# A nanobody against a mixed surface of charges and small side chains

How can one binder satisfy a surface where glutamates lie among arginines, next to a helical patch of alanine and threonine? Charged groups need partners to repay the water they lose on burial, while small side chains offer little to grip. That was the problem posed by this site on an ArsR family transcriptional regulator from Alicyclobacillus.

Target sequence: MNSRAKDTVQGTAWDGLAVLCERQRLRIVEALSNGERCAAELSATLGIRQNTLSHHIKVLRDYELIRVRRDPDDQRWLYYSINEAKLRRLGHTLMRLADNARSAEETVERPKAATT

Starting nanobody: QVQLQESGGGLVQAGGSLRLSCAASGSVSSKDSMGWYRQAPGKQREFVAISINGGAYYAGSVKGRFTISRDNAKNTVYLQMNSLEPEDTAVYYCNVSIPRRRYWGQGTQVTVSA

The predicted pose of the binder on its target:
Amino acid sequence: MNSRAKDTVQGTAWDGLAVLCERQRLRIVEALSNGERCAAELSATLGIRQNTLSHHIKVLRDYELIRVRRDPDDQRWLYYSINEAKLRRLGHTLMRLADNARSAEETVERPKAATT
Amino acid sequence: QVQLQESGGGLVQAGGSLRLSCAASGSVSSKDSMGWYRQAPGKQREFVAISINGGAYYAGSVKGRFTISRDNAKNTVYLQMNSLEPEDTAVYYCNVSIPRRRYWGQGTQVTVSA
């Protein structure tokens, strides 16, 4: 059971989902779903200490789940937002799994497939 | 496009109260954030409070003394500031954040004398 691929996060759809499914990171992404936020707003709304938040933000940025822009009038202010295209690709992956399961159930439930 | 107009600032003695108002014109959903930031002379702008999805959230330095409230029908956010301290002296800015866009008011001065 050598899990070299299981122990590293890679640039696949599964790597993005794995990064997103950490409890604090999911809360951050959900908070960003209604618009951009700065770190202070995220810290206050989520109750996450700023040093912990910085760690999660870095991970989310590295895997392109969120984007950053600088305030045009004060370059020290960073605003974070959803990477919509990336999130859509992850969502399509999940929808495909659900569709496969529905198709398999429909095959079993048809009269010629559903015996007993 | 959103335009913001703050009001309610002024001079008050320590221990006093003020109420700030900010009316937004334009398209603001009840799911968008409305909130308050402040900037003291020579310091960076800092977060004060935000109202979003029916919730109210505060910076630690103002929690328990400040109350944010919102009237979605009027697109207006309020900041009730109680037990004011000289350290609360700043220009207070209204902020509205919608997807991909953030709007700021012109600011209203709050001065708390000892």

Residues were numbered sequentially along each chain, without an antibody numbering scheme. All structures were computed, and every verdict came from a predicted interface score rather than a measured affinity. Each candidate was made from, and compared with, the best design so far, called the parent sequence.

## CDR2 and CDR3 along the helix and loop

The first candidate carried Y57L, in CDR2, where the binder's Tyr57 lay against the target's helical Ala44 and Thr45. It was far inferior by the score, and no reliable pose emerged. Leucine probably could not cover this patch as a broad ring did.

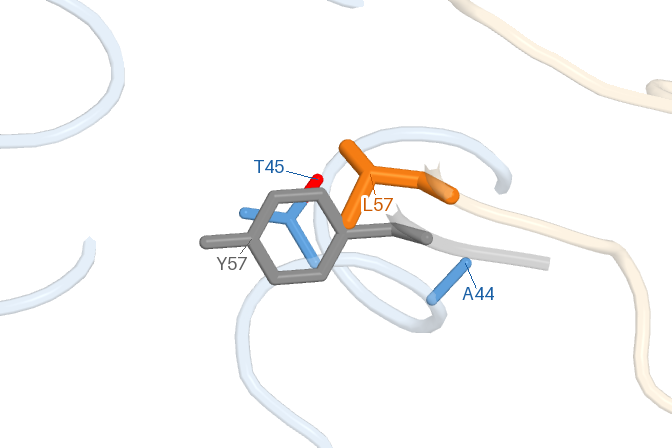
Y57L beside the target's Ala44 and Thr45, with the old side chain in gray, the new one in orange and target residues in blue. Dashes in these pictures mark polar contacts in a single prediction; the description keeps to bonds found in a majority of the models.

R101S replaced a CDR3 arginine that had no lasting contact with the target. The score was essentially unchanged. Serine found no partner either, and the parent sequence stayed.

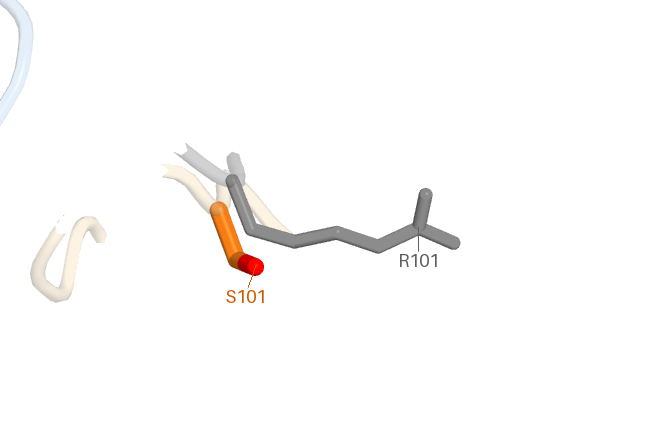
R101S, with no target residue near enough to draw.

Next, R101S was combined with N95M and P99R. The binder's Asn95 had grazed the target's Glu41, and Pro99 had brushed its Asn34 and Gly35. This candidate was superior and became the parent sequence. Met95 still only grazed Glu41, Arg99 and Ser101 made no consistent contact, and the binder's Ser97 lost its hydrogen bond to the target's Glu36 backbone. The contacts did not explain the gain.

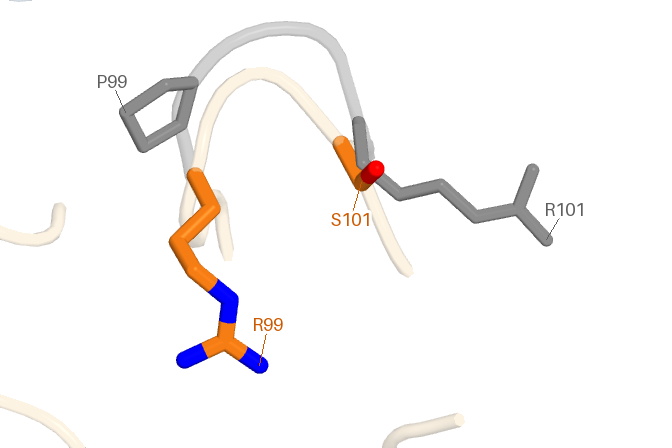
P99R and R101S, with the old binder laid onto the new pose and no target residue near enough to draw.

Y58S, R100F and R102S came together. The binder's Tyr58 and Arg100 had only skimmed the target's Ala44 and Glu84, respectively. Its Arg102 formed salt bridges with the target's Glu36 and Glu41 and rested on Tyr79, close to the like-charged Arg69. By the score, the combination was inferior. Ser58 lost touch, Phe100 met the target's Ser81, and Ser102 hydrogen-bonded to Glu36 while staying on Tyr79. The missing salt bridges were a plausible cause, though not an isolated one.

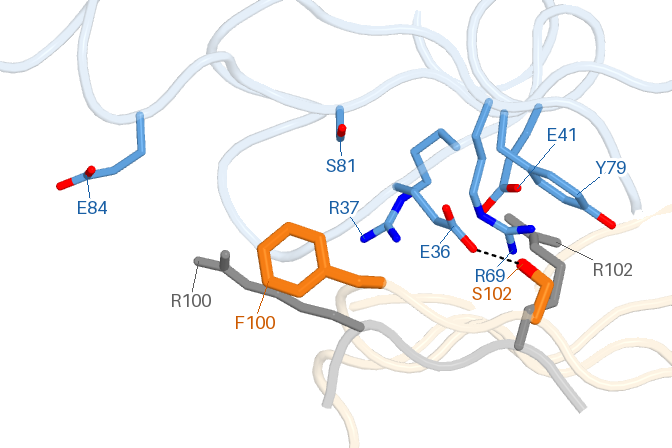
R102S and R100F among target residues including Glu36, Glu41, Tyr79 and Ser81.

Another candidate joined N53Q, M95H and R102Y, changing the salt-bridging arginine and residues that lightly touched the target's Asn34 and Glu41. It proved inferior. Gln53 still brushed Asn34, His95 had no stable contact, and Tyr102 packed against the target's Glu36 and Arg69, hydrogen-bonding to the latter. These neutral contacts may not have repaid the lost charge pairing.

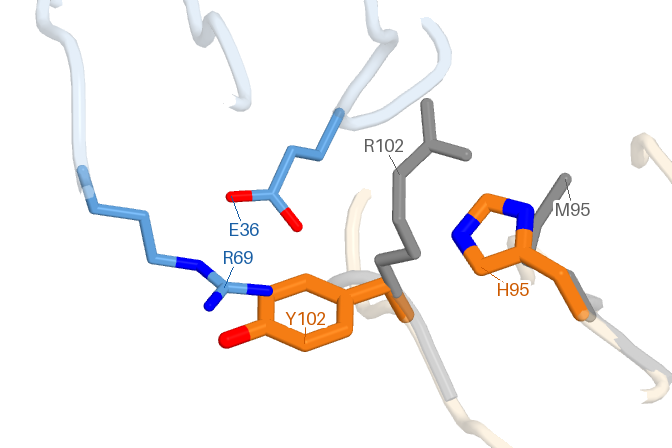
R102Y and M95H with the target's Glu36 and Arg69, the old binder laid onto the new pose.

## The helical patch and the loop around Asn34

Y57W enlarged the binder's ring on the target's Ala44 and Thr45. It scored about level with the parent sequence and was not kept. Tryptophan covered the same residues, suggesting that an aromatic face mattered more than tyrosine's hydroxyl.

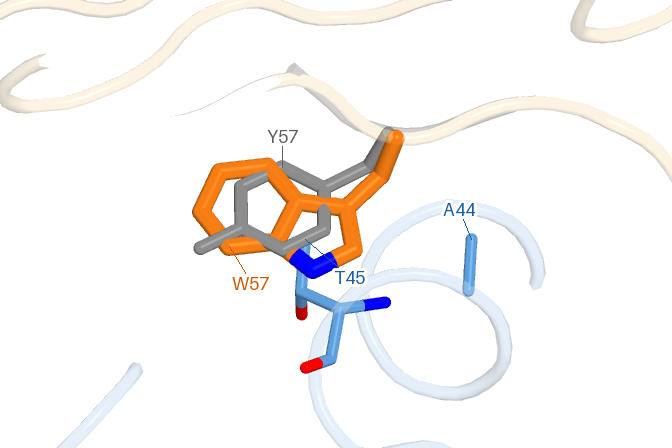
Y57W beside the target's Ala44 and Thr45.

Y57K exchanged that same tyrosine for a flexible, charged chain. The result was greatly inferior, with no dependable pose. Like leucine, lysine lacked a flat face, and this patch offered its charge no partner.

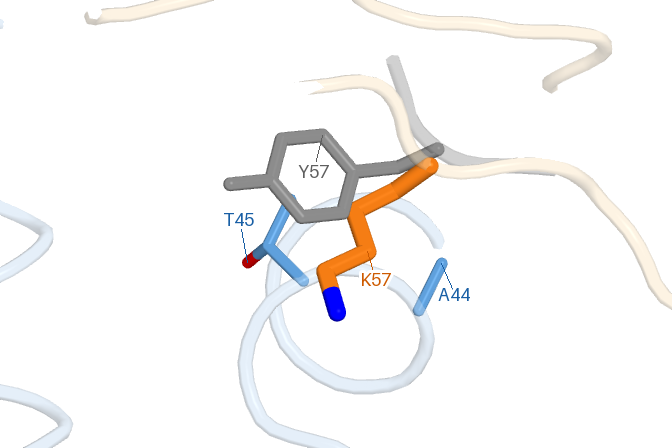
Y57K beside the target's Ala44 and Thr45.

N53R altered the CDR2 asparagine at the fringe of the target's Asn34. The score rated it far inferior, and the binder could not be placed with confidence. So faint an original contact explained little, although added bulk or positive charge may have been unwelcome.

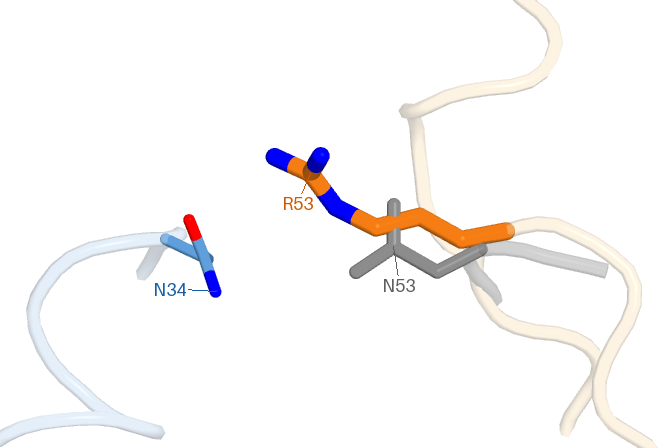
N53R near the target's Asn34, with the variant laid onto the earlier pose.

## The charged surface around Glu36

R102N changed only the binder's arginine that bridged the target's Glu36 and Glu41. This candidate was far inferior and had no convincing pose. Short, neutral asparagine presumably could not replace the arginine's reach and charge.

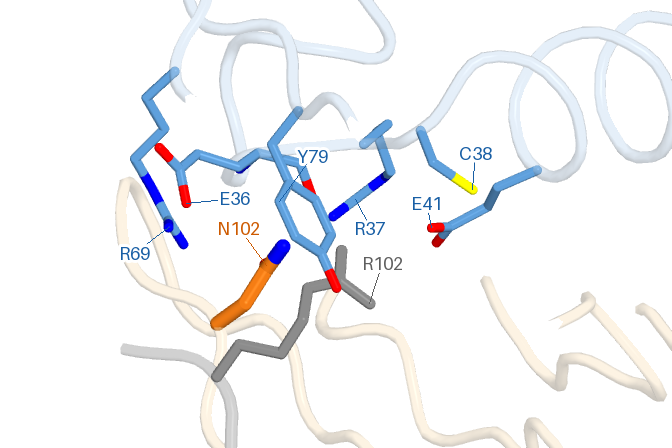
R102N among target residues including Glu36, Glu41, Arg69 and Tyr79.

N53D put a carboxylate in place of the amide that brushed the target's Asn34. It was superior by the score and was carried forward. Asp53 made no persistent contact. Given the arginine result, a longer-range preference for negative charge here was possible, but no direct interaction demonstrated it.

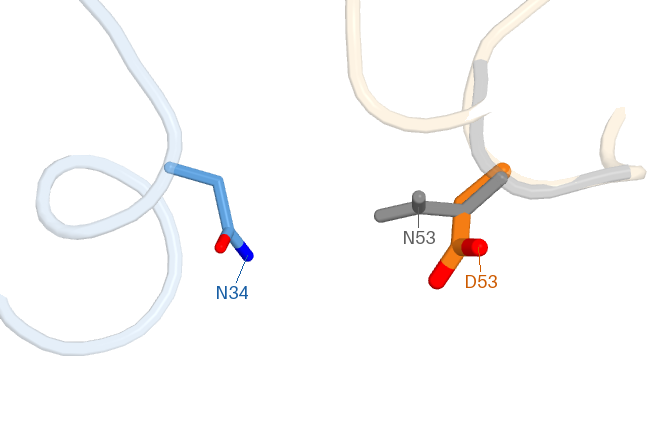
N53D near the target's Asn34.

S101D was then paired with R102N. The binder's Ser101 by now skimmed the target's Glu36 and Arg69, while Arg102 held its salt bridges. The pair came out far inferior, without a trustworthy pose. R102N alone had done the same, so the aspartate's effect could not be read.

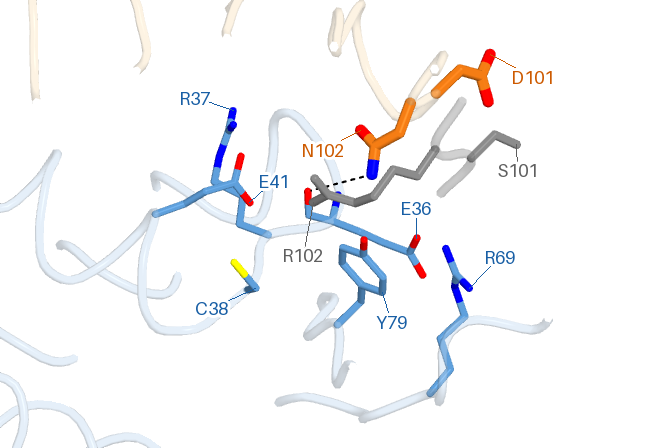
R102N and S101D among target residues including Glu36, Glu41 and Arg69.

I98K replaced a CDR3 isoleucine with no regular target contact. The score placed it as superior, making it the parent sequence. Lys98 formed a backbone-to-backbone hydrogen bond with the target's Glu36. The binder's Ser97 and Ser101 also gained hydrogen bonds to Glu36, and its Ser33 gained one to the target's Arg37. Since lysine formed no salt bridge, the benefit probably came from how the loop settled.

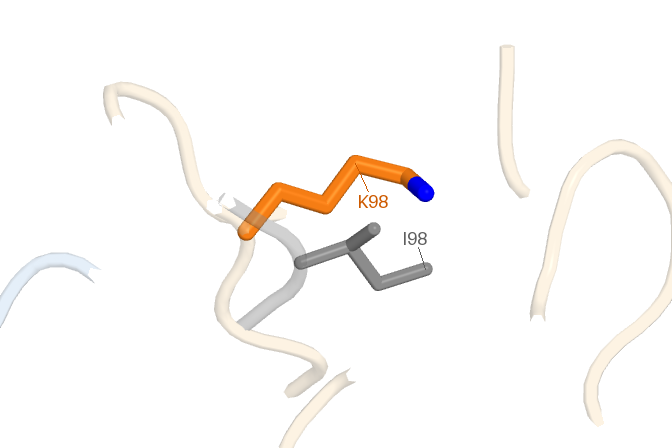
I98K, with no target residue near enough to draw.

A56G and S97A each trimmed a side chain. The binder's Ala56, in CDR2, had no steady partner, while Ser97 hydrogen-bonded to the target's Glu36 backbone. Together they were superior, and both were kept. Gly56 stayed out of contact, and Ala97 merely grazed the target's Glu36 and Arg37. The serine's bond was evidently dispensable, but the contacts did not reveal which mutation helped.

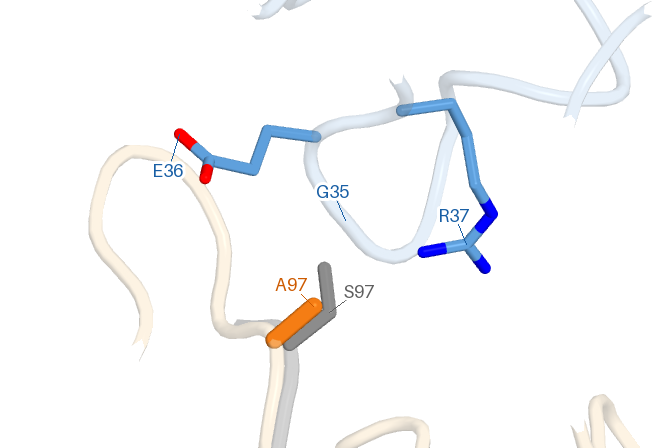
S97A beside the target's Gly35, Glu36 and Arg37.

## CDR1 and CDR3 around Arg37 and the strands

S33Y enlarged the binder's CDR1 serine, which hydrogen-bonded to the target's Arg37. It was inferior by a wide margin. Tyr33 kept a bond to Arg37 and packed against it and Glu41, and the binder's Arg99 gained contacts. However, the binder's Phe47 came off Glu41, Ile52 came off Arg37, and Lys98 lost its backbone bond to Glu36. The ring seemed to have disturbed its neighbors' fit.

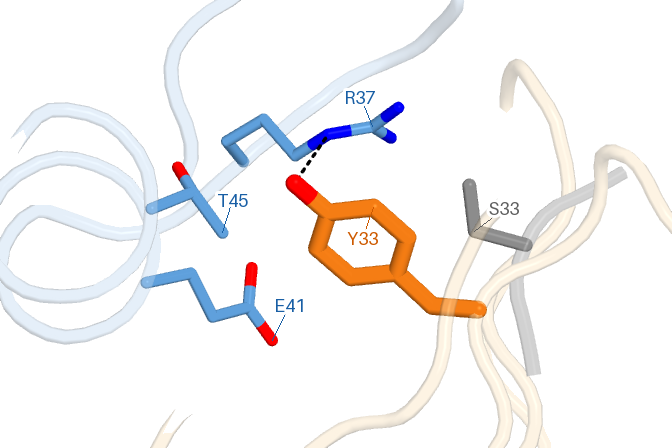
S33Y with the target's Arg37, Glu41 and Thr45.

R99Q and R102D changed CDR3 arginines. The binder's Arg99 now paired its backbone with the target's Glu36, and Arg102 bound both that backbone and the glutamate side chains. The candidate scored as far inferior, and its pose was unresolved. An aspartate facing Glu36 and Glu41 would likely be repelled, though the glutamine's share was unknown.

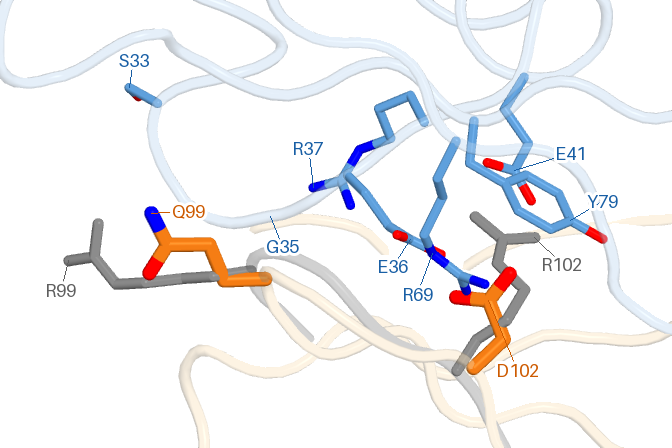
R102D and R99Q near target residues including Glu36 and Glu41, with the variant laid onto the earlier pose.

R100P replaced a binder arginine that sat near the target's like-charged Arg67 and made a backbone hydrogen bond to Arg69. This mutation was far inferior by the score. Pro100 retained the bond to Arg69, but the binder's Lys98, Arg99 and Ser101 lost their backbone bonds to Glu36. Proline's constrained backbone probably bent the loop away, outweighing any relief from repulsion.

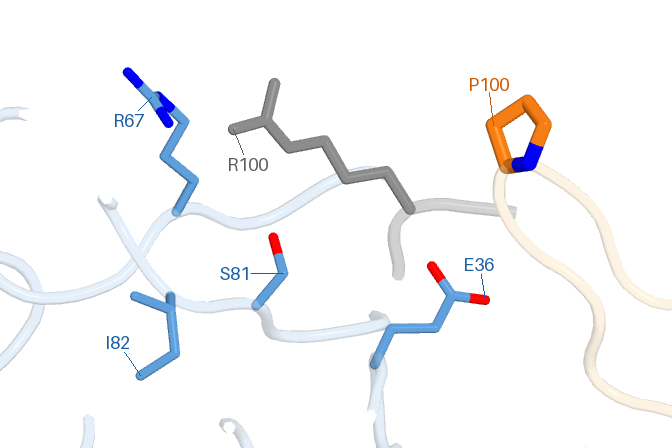
R100P with the target's Glu36, Arg67, Ser81 and Ile82.

R102T put a short, branched residue in place of the arginine spanning the target's Glu36 and Glu41. A far inferior score followed, with no credible pose. Like asparagine, threonine could form no salt bridges, which was the likely cost.

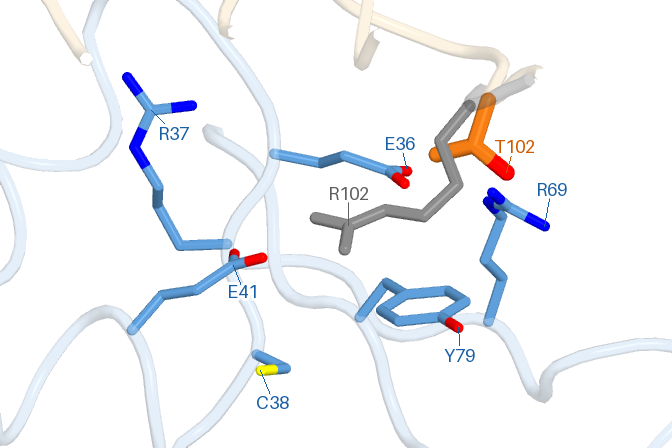
R102T near target residues including Glu36, Glu41 and Tyr79, with the variant laid onto the earlier pose.

S33N swapped the binder's hydroxyl that bonded to the target's Arg37 for an amide. It was inferior. Asn33 only brushed the target's Asn34 and Arg37, and the hydrogen bond was gone. Alongside the tyrosine result, this suggested that serine had both the size and the geometry for this spot.

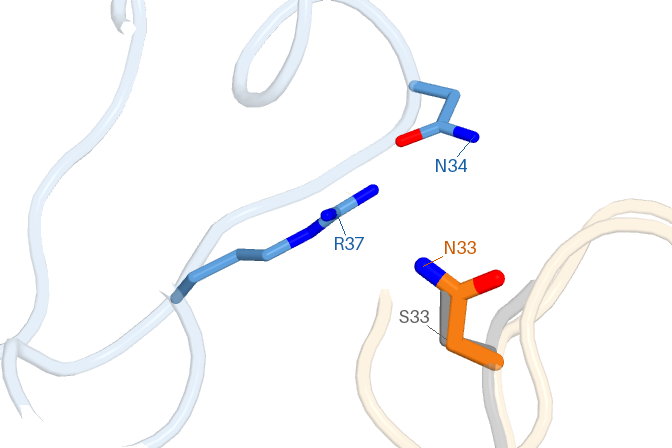
S33N beside the target's Asn34 and Arg37.

Y57I, R100W and R102L placed hydrophobic residues where the binder had covered the target's Ala44 and Thr45, bonded to Arg69, and bridged the glutamates. The score judged this candidate far inferior, and no firm pose was found. Losing either the ring or the salt bridges might have sufficed, but the effects could not be separated.

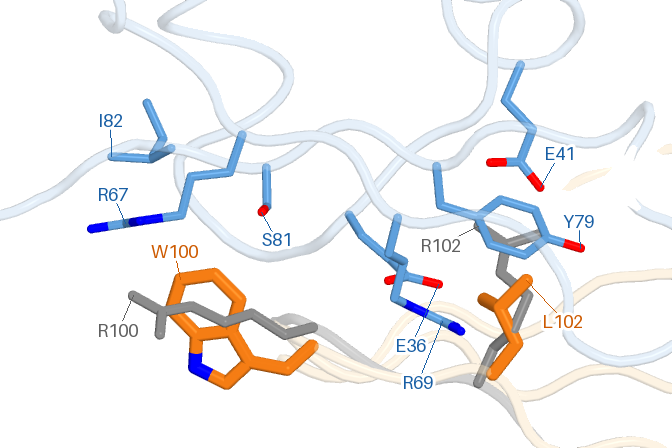
R102L and R100W near target residues including Glu36, Glu41 and Arg67, with the variant laid onto the earlier pose.

## The whole interface

The best design was the candidate that added A56G and S97A to N53D, N95M, I98K, P99R and R101S. It was far superior to the start by the score, with a confidently predicted interface.

Final nanobody: QVQLQESGGGLVQAGGSLRLSCAASGSVSSKDSMGWYRQAPGKQREFVAISIDGGGYYAGSVKGRFTISRDNAKNTVYLQMNSLEPEDTAVYYCMVAKRRSRYWGQGTQVTVSA

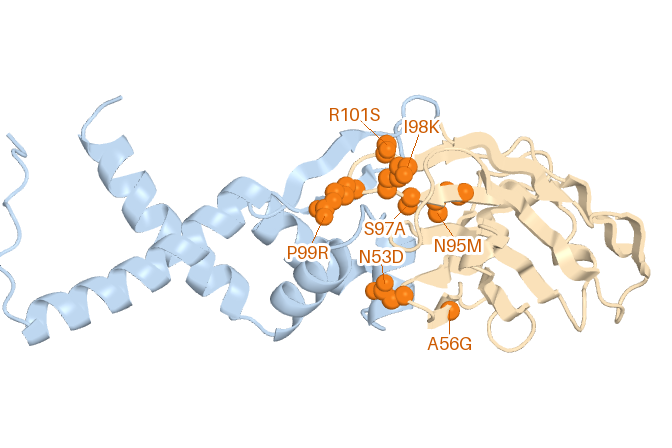
The whole final complex, with the target in pale blue, the binder in pale orange and side chains that differ from the start as orange spheres.

The predictions favored an arginine at binder position 102, pairing with the target's Glu36 and Glu41 and resting on Tyr79. They favored an aromatic ring at 57, tyrosine or tryptophan, over the target's Ala44 and Thr45, and a small serine at 33 to meet Arg37. Binder residues 98 to 101 worked largely through their backbone, bonding to the target's Glu36 and Arg69. Aspartate was preferred at 53, for reasons the contacts left open.

Unmutated residues completed the modelled interface. The binder's Tyr37 hydrogen-bonded to the target's Glu41, Phe47 and Ile50 packed against that helix, and Ile52 lay on Arg37. Its Gln44 and Arg45 engaged the target's Arg76 and Asp71, respectively.

For predicted binding to this site, the choices to avoid were neutral or acidic residues at binder position 102, non-aromatic ones at 57, larger ones at 33, arginine at 53 and proline at 100.